Nanobody mutations against a bacterial UBC core domain-containing protein

A binder at this site has to fit a surface made mostly of loops, where prolines, alanines and other nonpolar residues lie among aspartates, arginines and exposed backbone groups. The chemical problem is to cover the nonpolar parts without stripping water from polar groups and leaving them unpaired. The target is a bacterial UBC core domain-containing protein, possibly a single domain of it, and the binder is a 125-residue nanobody. All structures and binding effects described here are computed predictions, and none has been measured.

Target sequence: MLPAIDEDHLRARAPDSVVSLDGGMICVLIPSFPLPANFTKTNADLLLRLSPGYPDVPPDMWWFEPPVLRADGRPIAATDVHENYLGRTWQRWSRHLAPGQWRSGIDSLESFLALVRKELEMAAKVLAA

Starting nanobody: DVQLVESGGGLVQAGGSLRLSCAASGFTFSDRIMYWGRQAPGKGREWVSGISHDSEFAAYASSVKGRFTISRDNAKNTLYLQMNNLKPEDTALYYCAKLIDGAEDEDDIDDYIYWGQGTQVTVSS

Predicted complex (target, then binder):
Amino acid sequence: MLPAIDEDHLRARAPDSVVSLDGGMICVLIPSFPLPANFTKTNADLLLRLSPGYPDVPPDMWWFEPPVLRADGRPIAATDVHENYLGRTWQRWSRHLAPGQWRSGIDSLESFLALVRKELEMAAKVLAA
Amino acid sequence: DVQLVESGGGLVQAGGSLRLSCAASGFTFSDRIMYWGRQAPGKGREWVSGISHDSEFAAYASSVKGRFTISRDNAKNTLYLQMNNLKPEDTALYYCAKLIDGAEDEDDIDDYIYWGQGTQVTVSS
């Protein structure tokens, strides 16, 4: 069961999202999540997998299907592994919150999705070799 | 042990074609995004192409787009690069690559790449 603040956020900002249980995790599927420029696609389905202890246990990692690839063929760190959930194969984005970054009672799916968007913007940029 | 072994390089005249192969072992090839990179003499490594685990999506550096085609055969654990209309500036050591598991998002991506030994492509004018 998601906190009311998260249910309200999804209802307002991602009304097509689906919340389900899979393998003891709360799964939040956000279809057609928008991607910035410089990827091969303009959107992808986003999967969040939350511990039953959420929000006291922070979110960890996220998943895309189809895979999110840079249009210029450069790799994105820690995104090459695929895992099976909900009968689908998902590209895992192995990203972890720093110690103390998640503030219980303050942070929410809204703040976690903002992190996801920030990481996509960073991954879209061209960096010097 | 992870091994990436490239082959198919050689000397070719400008306008020619080559097909590179990369034999992979020591990991589950069919669930990984795979990449080609290259290094020209006196220059740093640059990325050439990447392909999704299922071949549905591929991406290319602008300098090779339309001329090179990445592909894979998951049953044979092999990655390919078909190179057409080769130019002298394509002369380089060509490497296949995979990302290493366990990278942190603040880390330099270059520290999380497993590279093969490379195969030399030389394009004469």

Residues are numbered sequentially along each chain, without an antibody numbering scheme. In the starting model, the binder's CDR1 lies against target Leu69 and Asp80 to His82, while CDR2 reaches target Lys41, Pro66, Pro67, Ala71, His82 and Thr89. CDR3 covers target Pro75 to Ala78, and the binder's framework residues Tyr35 and Trp47 also rest on Pro75. Each variant is made from the running best, which at first is the starting design.

A103S, in CDR3, scores about level with the running best and is not kept. Binder Ala103 rests against target Ala78, whereas the serine has no lasting contact, and neighbouring binder Glu104 comes to touch target His96. Either the alanine's contact is worth little or the new one offsets it.

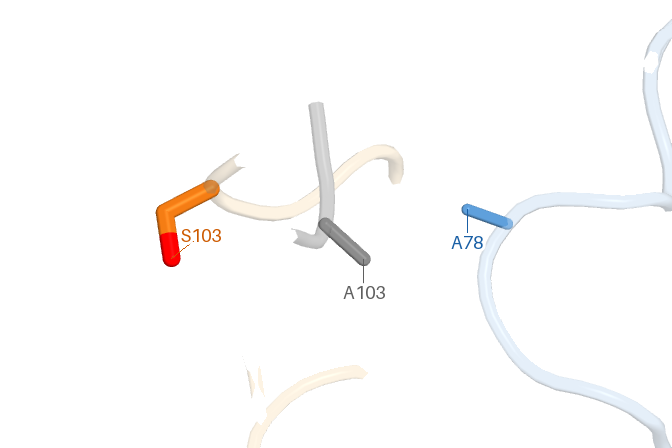
Close-up of A103S with target Ala78, showing the old side chain in gray, the new one in orange and the target in blue. The close-ups each come from a single predicted structure, whose polar contacts are dashed; the discussion ignores those that don't recur across predictions.

R32F in CDR1 and I109Y in CDR3 together score below the running best. Phenylalanine at binder position 32 still lies against target Asp80 and Val81, but cannot make the arginine's salt bridge to Asp80. Binder Tyr109 stays on target Pro75 and Ala77 and hydrogen bonds to the Pro75 backbone, yet gives up the isoleucine's contact with target Ile76. A salt bridge also appears between binder Asp101 and target Arg92. The losses seem to outweigh the gains, though neither mutation can be singled out.

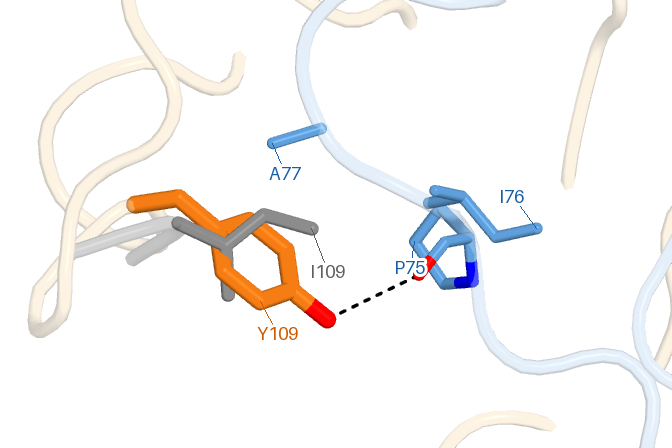
Close-up of I109Y with target Pro75, Ile76 and Ala77.

With H53N in CDR2, the design scores about the same, and the histidine stays. Binder His53 hydrogen bonds to target His82 and touches both it and Thr89. Asparagine preserves the interactions with His82 but no longer reaches Thr89, which suggests that Thr89 adds little and that an amide can stand in for the ring.

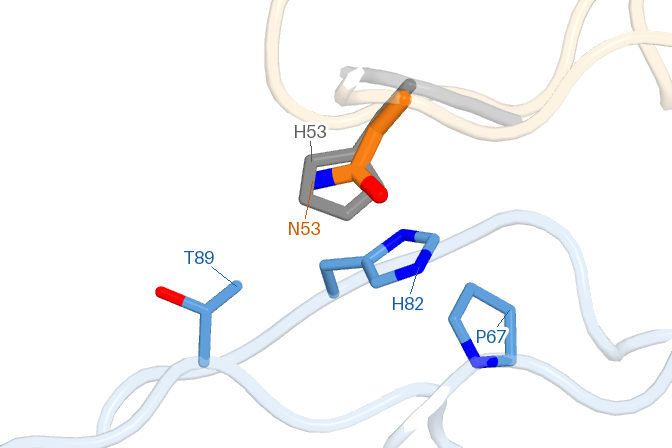
Close-up of H53N with target Pro67, His82 and Thr89.

The CDR3 mutation I113M scores below the running best. Binder Ile113 only grazes target Pro75, and the longer methionine settles against it, but binder Ile109 loses its contact with target Ile76. That same contact disappears in the R32F and I109Y variant, so it may be worth more than extra coverage of Pro75.

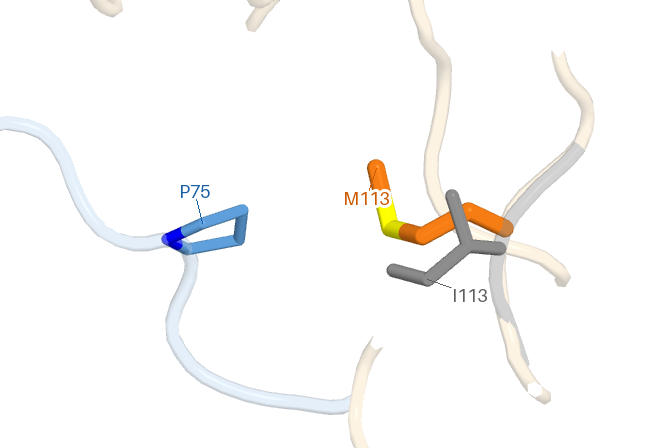
Close-up of I113M with target Pro75.

Combining Y35G in the framework with F57W in CDR2 gives a variant that scores far below the running best. Beforehand, binder Tyr35 lies on target Pro75, and binder Phe57 on target Lys41, Pro66 and Pro67. The variant cannot be placed reliably on the target, so its contacts are unknown. Aromatic rings sit well against prolines, and this pair removes one ring while enlarging the other. Glycine may also weaken the framework strand.

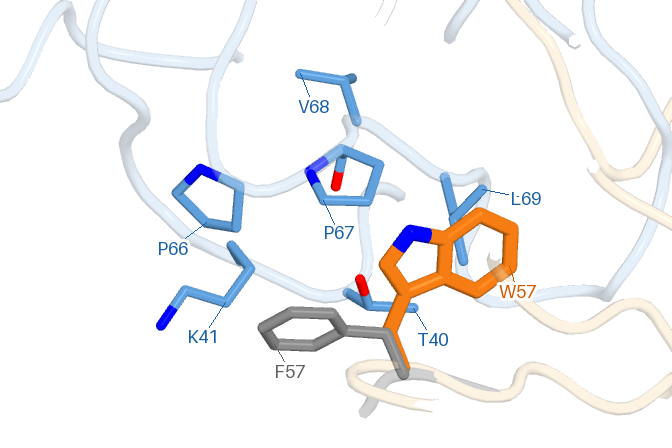
Close-up of F57W, with the variant laid onto the earlier design's pose, near target Lys41, Pro66, Pro67 and Leu69.

R32S in CDR1, paired with S52R in CDR2, scores far below the running best. No dependable binding arrangement emerges for this variant either. Serine cannot supply the salt bridge from binder Arg32 to target Asp80, and position 52 gains a long, charged side chain where binder Ser52 just brushes the nonpolar target residues Pro67 and Leu69. Either change, or both, could account for the drop.

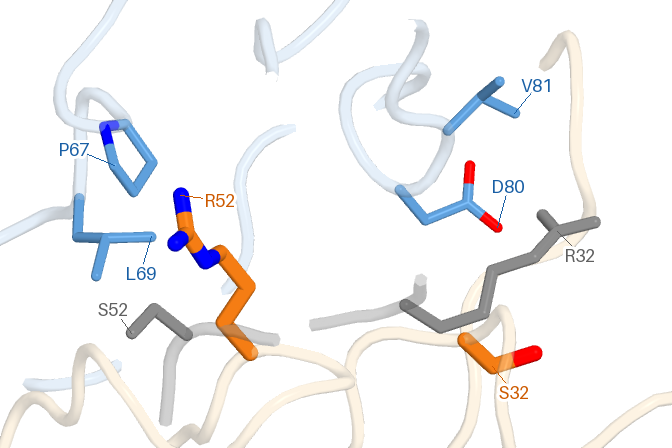
Close-up of S52R and R32S with target Pro67, Leu69, Asp80 and Val81.

D105G, in CDR3, makes little difference and is not carried forward. Binder Asp105 leans on target Arg95 without forming a salt bridge, while glycine makes only glancing contact with target Ala77, Ser94 and Arg95. The aspartate side chain appears to be dispensable.

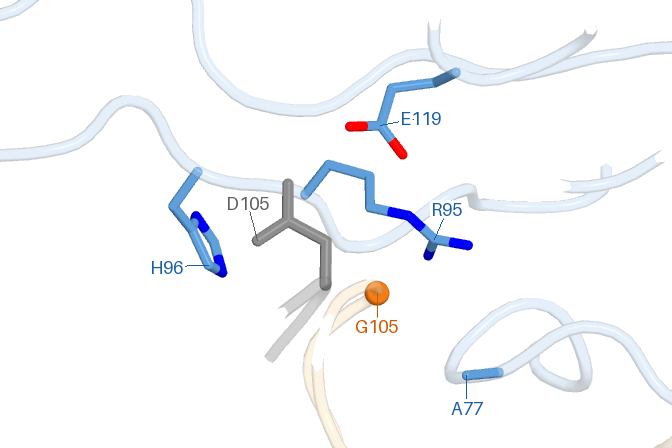
Close-up of D105G with target Ala77, Arg95, His96 and Glu119.

Near the start of CDR3, L99D scores below the running best. Binder Leu99 fits against target Pro75, Ala77 and Asp80. Aspartate hydrogen bonds to the backbone of target Ala78 and Thr79, but leaves Pro75 and Ala77 and sets a negative charge beside Asp80. The backbone hydrogen bond between binder Tyr60 and target Ala71 goes too. The new bonds probably fail to repay the repulsion and the lost nonpolar contact.

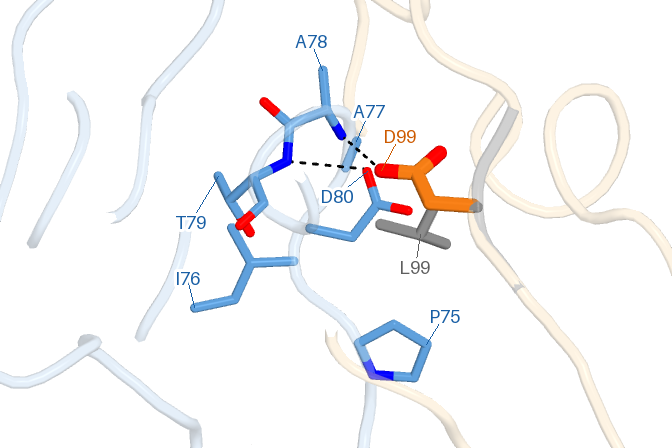
Close-up of L99D with target Pro75 through Asp80.

L99H, at the same position, also scores below the running best. Histidine retains the leucine's contacts with target Ala77 and Asp80 but misses Pro75. Binder Glu104, Tyr112 and Ile113 pick up contacts, while binder Asp31 loses a hydrogen bond to target His82 and binder Ile109 slips off target Ile76. A flat, polar ring seems a poor replacement for the branched hydrocarbon.

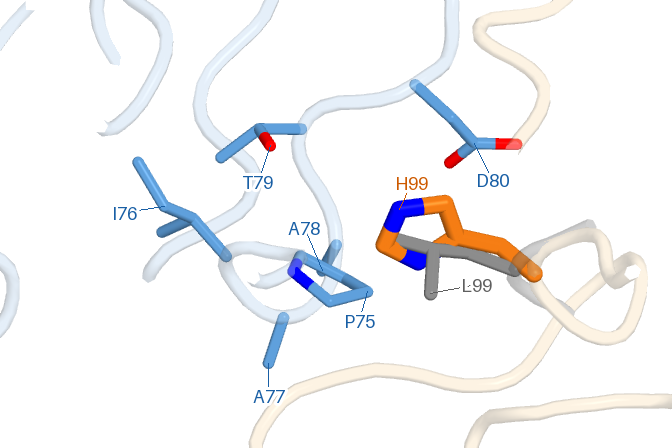
Close-up of L99H with target Pro75 through Asp80.

The L99K variant scores far below the running best. Lysine might be expected to pair with target Asp80, which the leucine touches, but the prediction yields no trustworthy complex. Since acidic, basic and neutral polar replacements all fall short, the likeliest reading is that binder position 99 needs a nonpolar side chain. The starting design is still the running best.

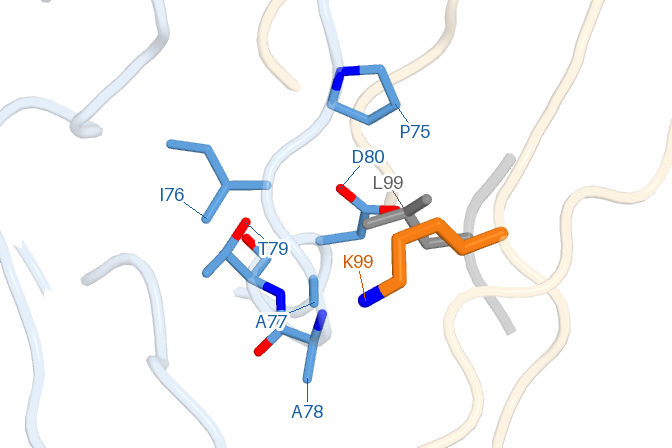
Close-up of L99K with target Pro75 through Asp80.

E56K and A58P, both in CDR2, together score above the running best and are carried forward. Binder position 56 has no stable target contact as glutamate or lysine, and position 58 only skims target Thr40 as alanine or proline. The contacts therefore do not explain the gain. Proline may stiffen the loop, or the charge reversal may suit a target that is acidic overall, but the effects of the two mutations cannot be separated.

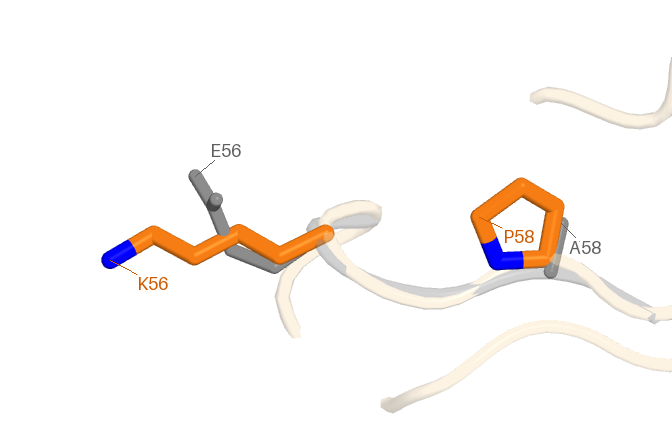
Close-up of A58P and E56K, with no target residue close enough to be drawn.

On this new background, I33P in CDR1 scores below the running best. Binder Ile33 touches target Leu69, Asp80 and His82, and its backbone hydrogen bonds to that of Asp80. Proline, which has no backbone NH, still touches Asp80 but loses the rest. The backbone pairing of binder Asp31 with target His82 also disappears, as do the contacts of binder Arg32 with target Val81 and binder His53 with target Thr89. Proline probably distorts the way CDR1 lies along the target strand.

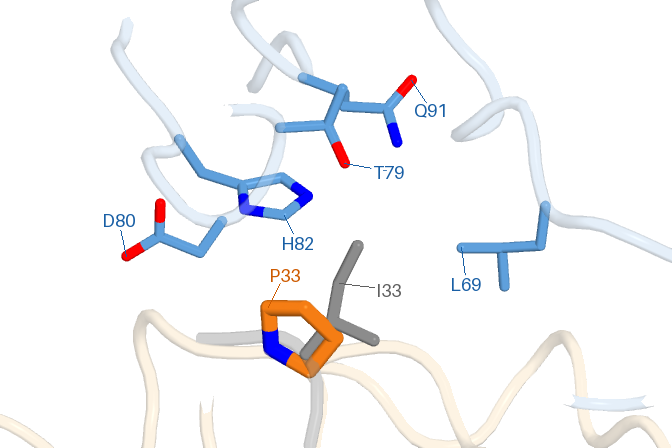
Close-up of I33P with target Leu69, Thr79, Asp80, His82 and Gln91.

S52A, in CDR2, scores above the running best and joins E56K and A58P. Where the serine only brushes target Pro67 and Leu69, alanine sits against Pro67. Removing a hydroxyl beside these nonpolar residues plausibly lowers the cost of excluding water. The gain comes even though binder Asp31 loses its backbone pairing with target His82, binder Arg32 leaves target Val81, and binder Phe57 leaves target Pro66.

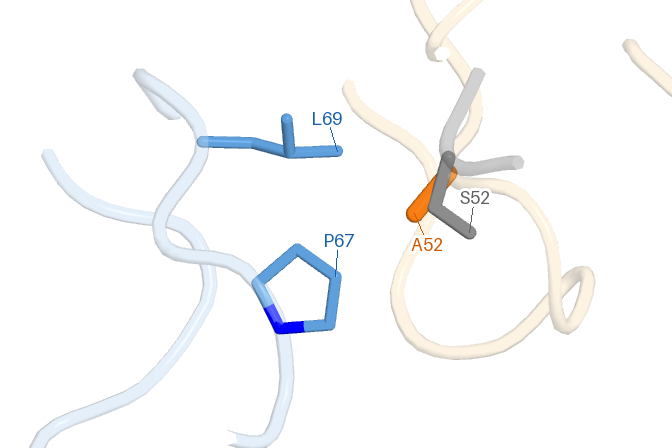
Close-up of S52A with target Pro67 and Leu69.

A variant with F57W in CDR2 and D101Y in CDR3 scores below the running best. Tryptophan keeps the phenylalanine's contact with target Lys41 and adds Pro66. Tyrosine removes the negative charge of binder Asp101 from beside target Asp80, which it hardly touches. Both changes look helpful, so the contacts leave the result unexplained. This variant does retain a modelled interface with the tryptophan, hinting that Y35G contributes to the larger drop seen earlier, although the backgrounds differ.

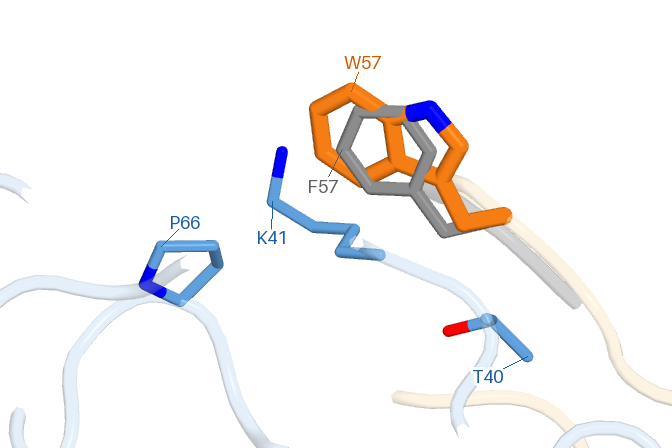
Close-up of F57W with target Thr40, Lys41 and Pro66.

With D54Q in CDR2, the design scores above the running best and replaces it. Binder Asp54 grazes target Pro67, and glutamine has no persistent contact, so the benefit is probably indirect. Binder Asp31 regains its backbone pairing with target His82, binder Arg32 returns to target Val81, and binder Ala52 now reaches target Leu69. In exchange, binder Phe57 leaves target Lys41, and binder Ala59 and Tyr60 lose their hold on target Ala71. Removing a charge near the nonpolar patch may let the loops settle differently.

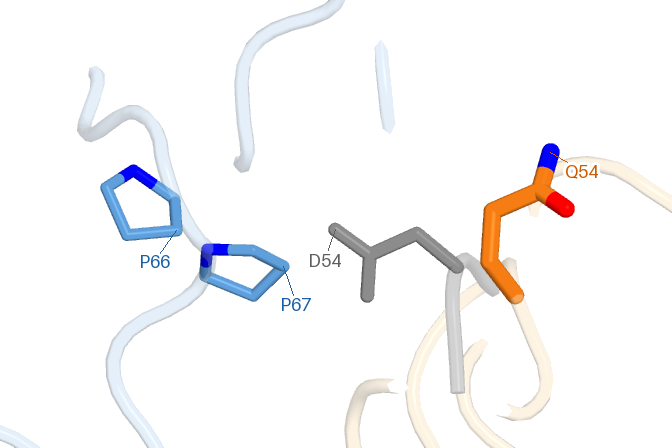
Close-up of D54Q with target Pro66 and Pro67.

The best design overall carries S52A, D54Q, E56K and A58P, all in CDR2. It scores far above the starting design, and its interface is predicted with confidence. In this model binder Glu106, though never mutated, also lies against target Ile76 and Ala77, hydrogen bonds to the Ala77 backbone and forms a salt bridge with target Arg95.

Final nanobody: DVQLVESGGGLVQAGGSLRLSCAASGFTFSDRIMYWGRQAPGKGREWVSGIAHQSKFPAYASSVKGRFTISRDNAKNTLYLQMNNLKPEDTALYYCAKLIDGAEDEDDIDDYIYWGQGTQVTVSS

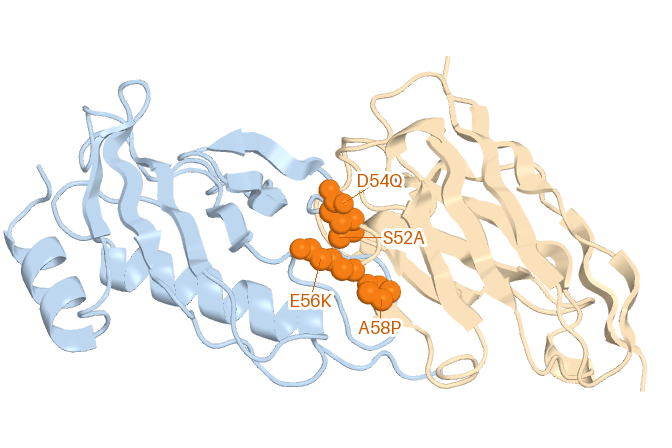
The whole final complex, with the target in pale blue, the binder in pale orange and the side chains that differ from the start as orange spheres.

The predictions favor a binder that covers the target's Pro75 to Ala77 stretch with nonpolar side chains, namely aliphatic Leu99 and Ile109 backed by aromatic Tyr35 and Trp47. Along target Asp80 to His82, they favor backbone hydrogen bonds from binder positions 31 and 33, an arginine at 32 to pair with Asp80, and a hydrogen-bonding histidine or asparagine at 53. Facing target Pro66, Pro67 and Leu69, the preferred binder has a small alanine at 52 and keeps Phe57, with neutral Gln54 and the combination of Lys56 and Pro58 nearby. Binder positions 103 and 105 tolerate the small residues tried.

The changes to avoid, on these predictions, are polar or charged residues at binder position 99, proline at 33 and methionine at 113. Replacing binder Arg32, Tyr35, Asp101 or Ile109, or adding bulk at 52 or 57, also looks risky, although that evidence comes only from paired mutations.